The surface covered by this nanobody on YcgZ, a two-component-system connector protein from Erwiniaceae, comprised two helical stretches, an adjoining loop and the end of the chain. It mixed charged side chains with exposed hydrophobic ones.

Target sequence: MRNNTAGNPEAVNSSVTRLIMTSTPTQQETLGEIVVEILSAGKTLNRKSLCMSLLARADRASSAEVEQHYQKLIGLLLR

Starting nanobody: QVQLQESGGGLVQAGGSLRLSCAASERSSKILFVGWFRQAPGREREFLAQIIVRLGLTYYAESVKDRTTISRDNAKNTVYLEMNNLNADDTGIYFCAADAVGDDSEDLDYGYWGQGTQVTVSS

Computed backbone of the complex, before any changes:
């Protein structure tokens, strides 16, 4: 889904944080978006920064399905 | 910066239940997660349960998940551990521990620990 926004930083930035949830983003797709977001912001990439991003996304999730998706990822980080 | 205090320990009859409290000195909005651990004499510290305070999302060790509940009261900045059907193997010192928002740690770990509360199960 993200591949079609390559080369437009404003669109990529907007798309990552406001990604139109297709019905089933994979865990890999979400983590990749978060990694790019963290690195593009000049922040250190570590388990804590990943968890903080996932918590913020879960808090603003538009549906229970999307919230559960983020919650599952948080669970993987805490293992 | 974060201080944790366990309470609710003591002597409990076999087959009975315990309810422990973990009171935090900081607002719950600054606490990322709280976990409960226990340690019996001569054994390694054992993870029991964890709650992500903001979301209420819980995780349990498989050995105790069928009889254990972790919960929160954000207005009181307190996390609870309930465990039912106790037996002698549940005797030990129970600790709560936390990680907090905005500390200097780069990893998700339990940087703040309470002093522990003794639970003793008698038959």
């Amino acid at each position: 889904m993200r591949n079609n926004t390559a080369g437009n930083p404003e669109a990529v930035n907007s798309s990552v944080t406001r990604l139109i949830m297709t019905s089933t983003p994979t865990q890999q797709e979400t983590l990749g978006e978060i990694v790019v977001e963290i690195l593009s912001a000049g922040k250190t990439l570590n388990r804590k920064s990943l968890c903080m991003s996932l918590l913020a996304r879960a808090d603003r999730a538009s549906s229970a399905e999307v919230e559960q998706h983020y919650q599952k990822l948080i669970g993987l980080l805490l293992r | 910066q974060v201080q944790l205090q366990e309470s609710g320990g003591g002597l409990v009859q076999a087959g009975g239940s315990l309810r422990l409290s973990c009171a935090a000195s900081e607002r719950s909005s600054k606490i990322l997660f709280v976990g409960w651990f226990r340690q019996a004499p001569g054994r390694e510290r054992e993870f029991l349960a964890q709650i992500i305070v903001r979301l209420g999302l819980t995780y349990y060790a498989e050995s105790v998940k069928d009889r254990t509940t972790i919960s929160r009261d954000n207005a009181k900045n307190t996390v609870y551990l309930e465990m039912n059907n106790l037996n002698a193997d549940d005797t030990g010192i129970y600790f709560c521990a936390a990680d907090a928002v905005g500390d200097d740690s780069e990893d998700l770990d339990y940087g703040y620990w309470g002093q522990g509360t003794q639970v003793t199960v008698s038959s």

All structures, and all gains, losses and ties in binding, were computational estimates rather than measurements. Numbering runs sequentially along each chain, not by an antibody scheme. Substitutions are always in the binder, and each step was compared with the working design, the best so far.

## Step 1: Positions 99 and 105

When Asp99Leu + Ser105Asn was introduced into the starting design, predicted binding was essentially unchanged. Neither sequence could be placed reliably on the target, so no contacts could be assigned to these residues in CDR3, the third binding loop. The pair was not kept.

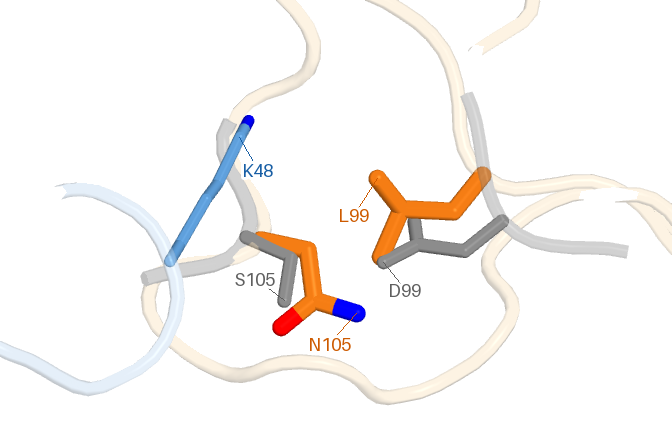
Asp99Leu + Ser105Asn near target Lys48, with old side chains gray, new ones orange and target residues blue. Dashes in these pictures mark polar contacts in a single prediction; some don't hold up in repeat predictions, and the text doesn't count them.

## Step 2: Positions 52 and 55

Ile52Val + Leu55Ile strengthened the predicted interaction, and a defined binding pose emerged. In CDR2, Val52 lay against target Leu78, and Ile55 against target Leu55 and Gln71. These compact, branched side chains plausibly suited the largely hydrophobic patch, although their contributions could not be separated. Both entered the working design.

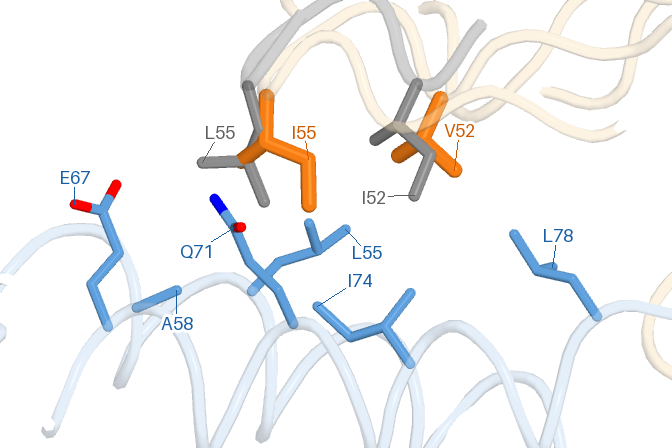
Ile52Val + Leu55Ile with target Leu55, Gln71 and Leu78.

## Step 3: Position 33

In the Phe33Leu variant, the binder's modelled hold was stronger. This CDR1 position touched target Leu78 both before and after, while binder Asp107 lost a salt bridge to target Arg47. The contacts did not explain the gain, though the smaller leucine may have fitted more easily. It was retained.

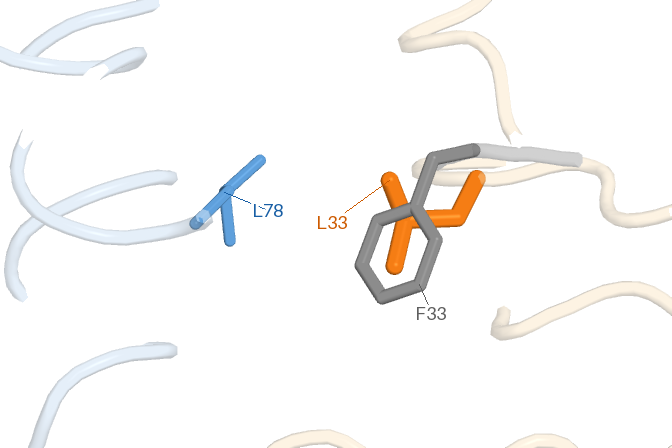
Phe33Leu beside target Leu78.

## Step 4: Positions 99 and 105 revisited

As a result of Asp99Leu + Ser105Asn, now tested in a design with a defined pose, predicted affinity fell. Asp99 had formed a salt bridge with target Lys48, whereas leucine found no lasting partner. Position 105 only grazed the target either way, and binder Leu32 and Asp107 also lost contacts with Lys48. Removal of the charge pair was the likelier cause. The variant was discarded.

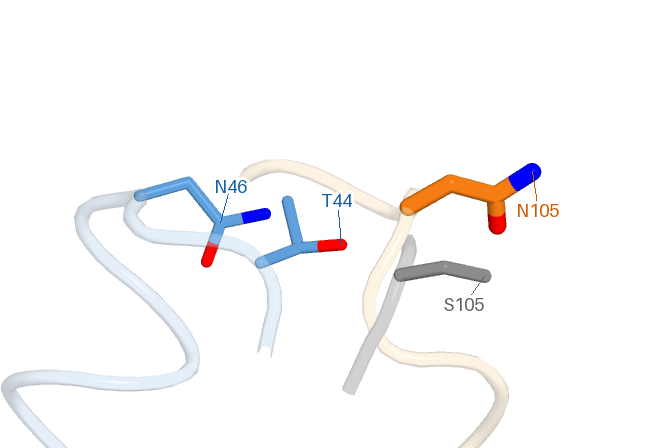
Ser105Asn near target Thr44 and Asn46.

## Step 5: Positions 52, 57, 100 and 106

With Val52Gly + Leu57Tyr + Ala100Tyr + Glu106Ser, predicted binding was greatly weakened, and no reliable pose remained. In CDR2, Val52 had brushed the hydrophobic patch and Leu57 had rested on target Ile74. In CDR3, the backbones of Ala100 and Glu106 had hydrogen-bonded to target Lys48 and Asn46, respectively. A flexible glycine or two bulky rings could have disturbed these loops, but no single cause was isolated. None was kept.

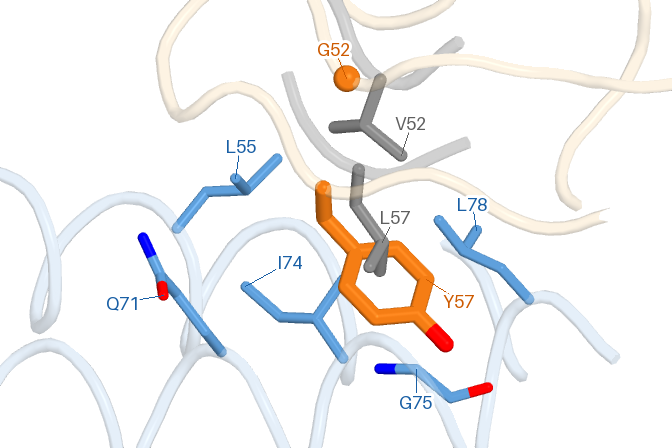
Val52Gly + Leu57Tyr with target Leu55, Ile74 and Leu78.

## Step 6: Positions 55, 57, 106 and 108

Ile55Phe + Leu57Thr + Glu106Gln + Leu108Tyr weakened the computed interaction. Phe55 reached target Ala58 and Glu67 but left target Leu55, while Thr57 gave up target Ile74. Gln106 lost the backbone bond to target Asn46, and Tyr108 kept target Arg47 but not Lys48 or Leu78. A new salt bridge from binder Arg54 to target Glu67 apparently could not compensate, and the set was rejected.

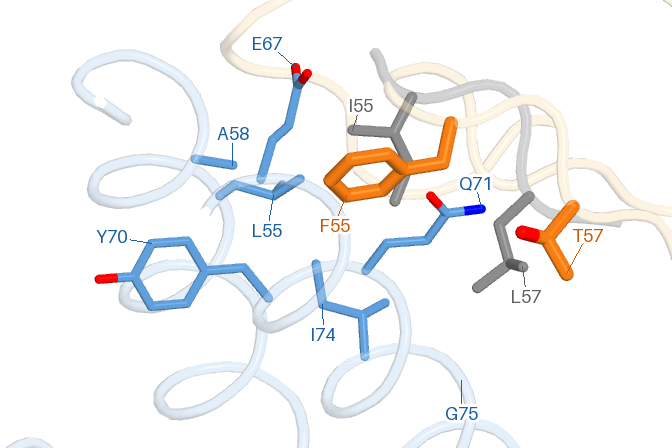
Ile55Phe + Leu57Thr with target Leu55, Glu67, Gln71 and Ile74.

## Step 7: Position 107

In the Asp107Asn variant, the predicted hold was weaker. Aspartate had nestled against target Asn46 and hydrogen-bonded to the backbone of target Lys48; asparagine merely skimmed Arg47 and Lys48. The two side chains are similar in size, so this basic start of the helix probably favored the negative charge. Asp107 stayed.

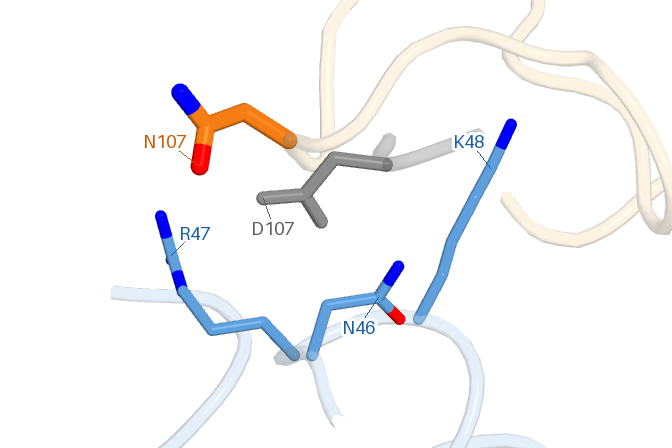
Asp107Asn with target Asn46, Arg47 and Lys48.

## Step 8: Position 106

As a result of Glu106Gly, predicted affinity was neither gained nor lost. The hydrogen bond to target Asn46 came from the binder's backbone and survived, suggesting that the glutamate side chain was dispensable. Binder Asp107 traded its bond to the target Lys48 backbone for a salt bridge with Arg47. Glycine was not adopted.

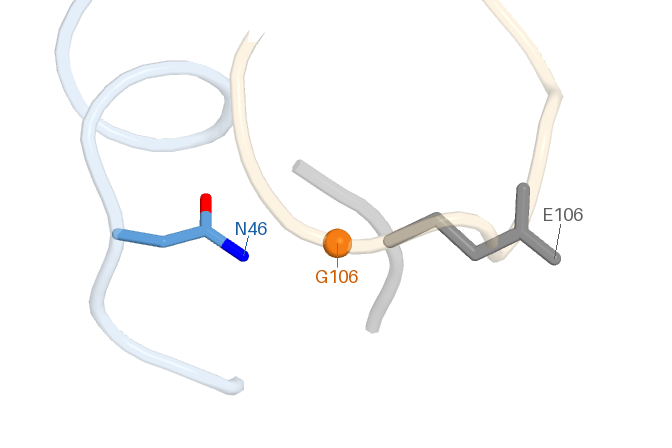
Glu106Gly beside target Asn46.

## Step 9: Positions 105 and 108

When Ser105Thr + Leu108Tyr was introduced, modelled binding fell sharply and the pose became uncertain. Ser105 had only grazed target Thr44 and Asn46, but Leu108 had fitted against Arg47, Lys48 and Leu78. Tyrosine may have been too bulky there, consistent with step 6, although it was never tested alone. The pair was dropped.

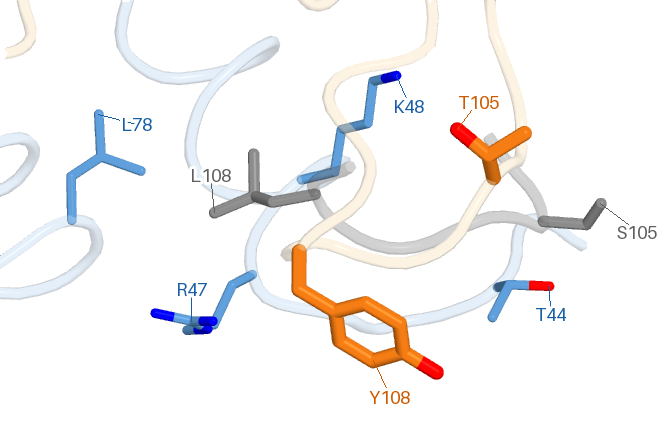
Ser105Thr + Leu108Tyr laid onto the earlier design's pose, with target Thr44, Arg47, Lys48 and Leu78.

## Step 10: Position 107 revisited

Asp107Trp weakened the predicted interaction. The ring spread over target Arg47, Lys48 and Leu78, but the aspartate's hydrogen bond disappeared. Binder Glu106 also lost target Asn46, and Leu108 lost Arg47 and Lys48. Tryptophan seemed to displace its neighbors as well as remove the charge, and it was not kept.

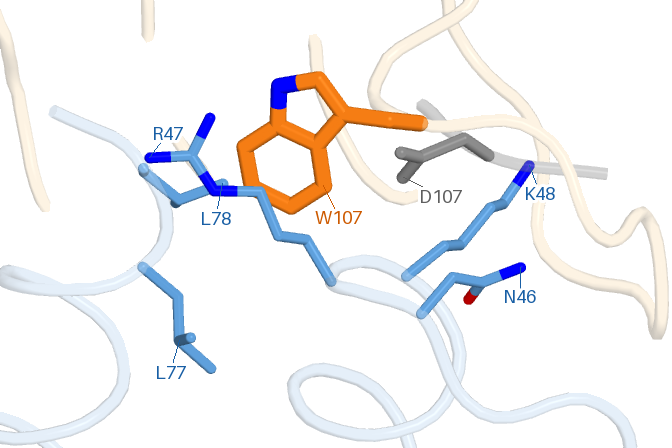
Asp107Trp with target Asn46, Arg47, Lys48 and Leu78.

## Step 11: Positions 104 and 107

In the Asp104His + Asp107Ser variant, the computed hold was weaker. His104 lost the backbone hydrogen bond to target Asn46, Ser107 made only glancing contact with Asn46 and Lys48, and binder Leu32 came away from Lys48. Removing two acids near a basic surface probably reduced the attraction. Both aspartates stayed.

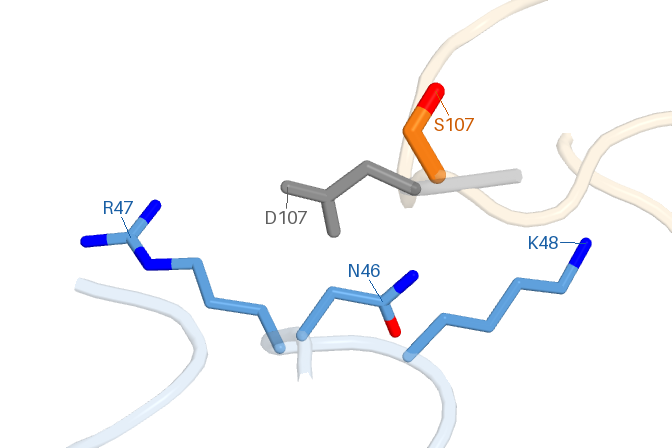
Asp107Ser with target Asn46, Arg47 and Lys48.

## Step 12: Positions 101, 103 and 105

As a result of Val101Glu + Asp103Ser + Ser105Asn, predicted affinity rose. Glu101 touched target Met52 as valine had, position 103 remained free, and Asn105 hydrogen-bonded to target Thr44. Binder Gln50 and Leu57 gained contact with target Leu78 as Leu108 left it, and Gln50 bonded to the target Arg79 backbone. Binder Asp107 shifted from target Asn46 and Lys48 to Arg47.

Asn105 had not reached Thr44 in step 4, so its bond apparently depended on the surrounding loop. All three substitutions were carried forward, with the credit undivided.

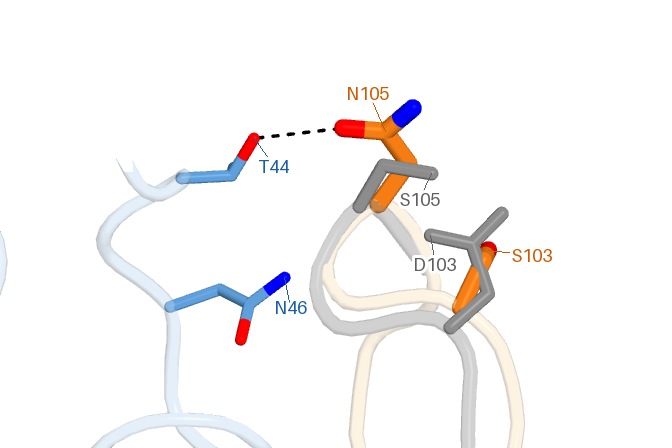
Asp103Ser + Ser105Asn near target Thr44 and Asn46.

## Step 13: Positions 32 and 105 to 107

When Leu32Phe + Asn105Arg + Glu106Arg + Asp107Leu was introduced, predicted binding was greatly weakened. In CDR1, Phe32 left target Lys48 and spread across Cys51, Met52, Leu55 and Leu78. The arginines lost the hydrogen bonds to target Thr44 and Asn46, and Leu107 touched Arg47 without the former salt bridge or hydrogen bond. Binder Gln50 and Val52 also released target Leu78. Positive charge facing a basic surface was a likely liability, and the set was rejected.

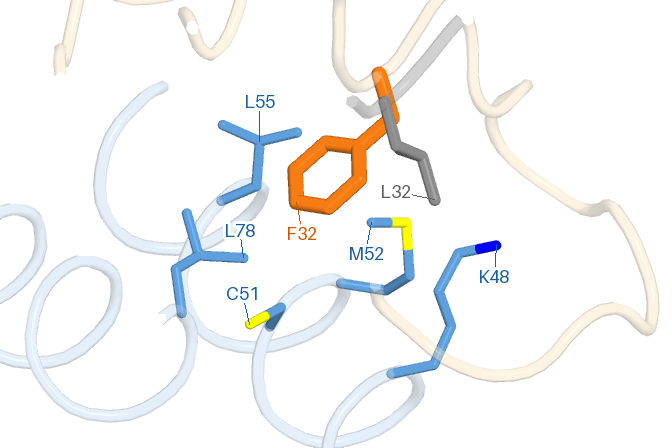
Leu32Phe with target Lys48, Cys51, Met52, Leu55 and Leu78.

## Step 14: Position 107 in its new setting

Asp107Asn weakened the modelled interaction severely this time. Asparagine still lay against target Arg47 but lost both the salt bridge and the hydrogen bond to its backbone. Farther away, binder Gln50 and Leu57 left target Leu78, while Leu33 regained it. The carboxylate thus appeared to steady the wider interface, and aspartate remained.

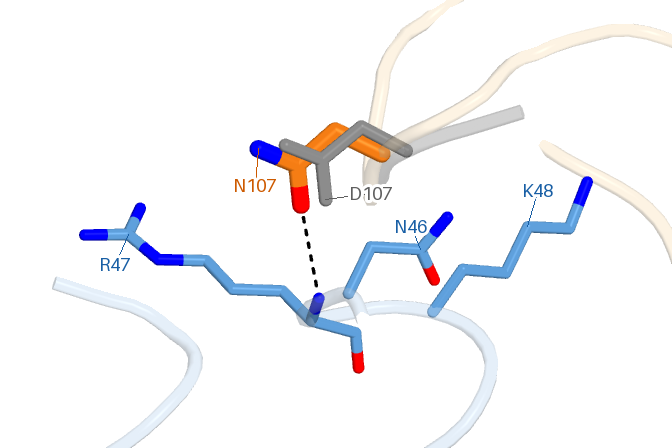
Asp107Asn with target Asn46, Arg47 and Lys48.

## Step 15: Positions 30, 100, 102 and 111

In the Lys30Ser + Ala100Leu + Gly102Ser + Gly111Asp variant, the predicted hold was stronger. Position 30 in CDR1 and positions 102 and 111 in CDR3 made no persistent contact before or after. Leu100 preserved the backbone bond to target Lys48, and binder Asp107 regained target Asn46. These contacts explained little; a stiffer CDR3 or a more negative net charge may have helped. All four joined the working design.

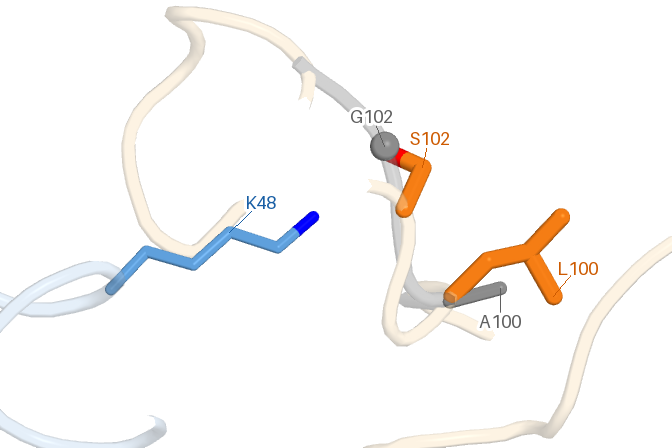
Ala100Leu + Gly102Ser near target Lys48.

## Step 16: Position 55

Ile55Val left predicted affinity about where it was. The shorter side chain kept target Leu55 but no longer reached Gln71 or Ile74. Binder Leu57 moved from target Leu78 to Gln71, perhaps compensating in part. Isoleucine was retained.

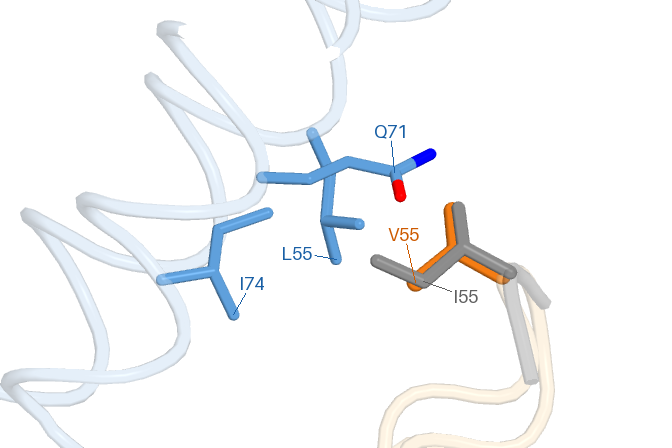
Ile55Val with target Leu55, Gln71 and Ile74.

## Step 17: Positions 32 and 59

When Leu32Asp + Tyr59Trp was introduced, computed binding dropped steeply, leaving no dependable pose. Leu32 had lain against target Lys48 and Met52, while Tyr59 in CDR2 had covered target Leu78 and Arg79 and hydrogen-bonded to the Arg79 backbone. Either a charge at a hydrophobic contact or a larger ring lacking the hydroxyl could have been responsible. Neither was kept.

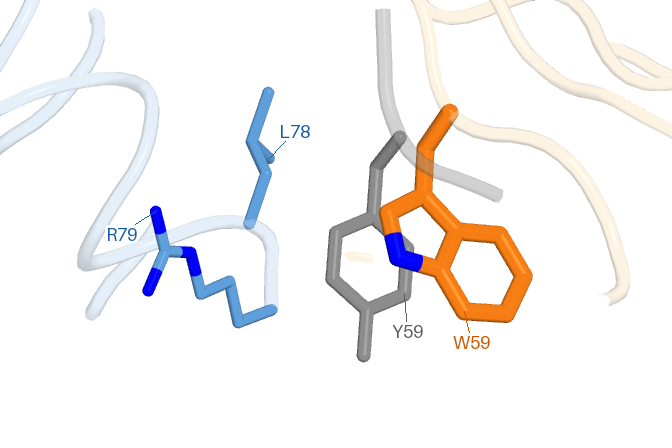
Tyr59Trp beside target Leu78 and Arg79.

## What the predictions favored

The best design came from step 15 and combined the substitutions of steps 2, 3, 12 and 15. It had a confidently modelled interface and was predicted to bind far better than the start.

Final nanobody: QVQLQESGGGLVQAGGSLRLSCAASERSSSILLVGWFRQAPGREREFLAQIVVRIGLTYYAESVKDRTTISRDNAKNTVYLEMNNLNADDTGIYFCAADLESSDNEDLDYDYWGQGTQVTVSS

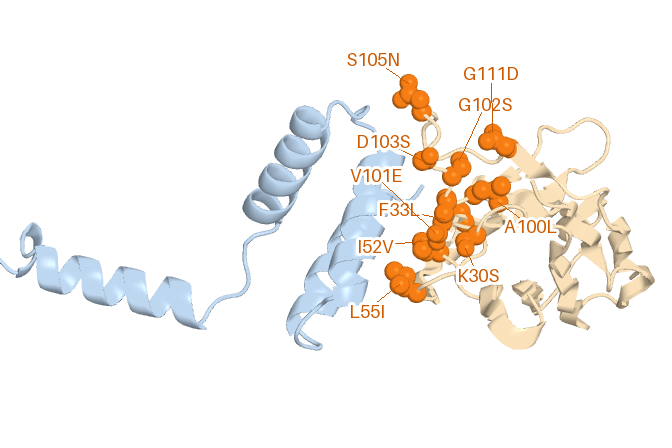
The final complex, with the target pale blue, the binder pale orange and side chains that differ from the start as orange spheres.

Around target Thr44 to Lys48, the predictions favored an acidic, hydrogen-bonding CDR3. Asp107 had the clearest support, since every variant replacing it fared worse. Asp99 paired with target Lys48, Asn105 bonded to Thr44, and Leu108 lay along Arg47 and Lys48. Positions 100 and 106 bonded through their backbones, which likely allowed some side-chain freedom.

Across target Met52, Leu55, Ile74 and Leu78, the models favored moderate aliphatic side chains: binder Leu32, Val52, Leu57, and isoleucine or valine at 55, with leucine preferred to phenylalanine at nearby 33. At the edges, binder Gln50 and Tyr59 bonded to the target Arg79 backbone, framework Phe47 rested on Arg79, and Arg54 paired with target Asp59.

The predictions argued against neutralizing Asp107 and, less directly because those substitutions came in groups, against removing Asp99, placing arginines at 105 and 106, or crowding the aliphatic contacts with aromatic rings.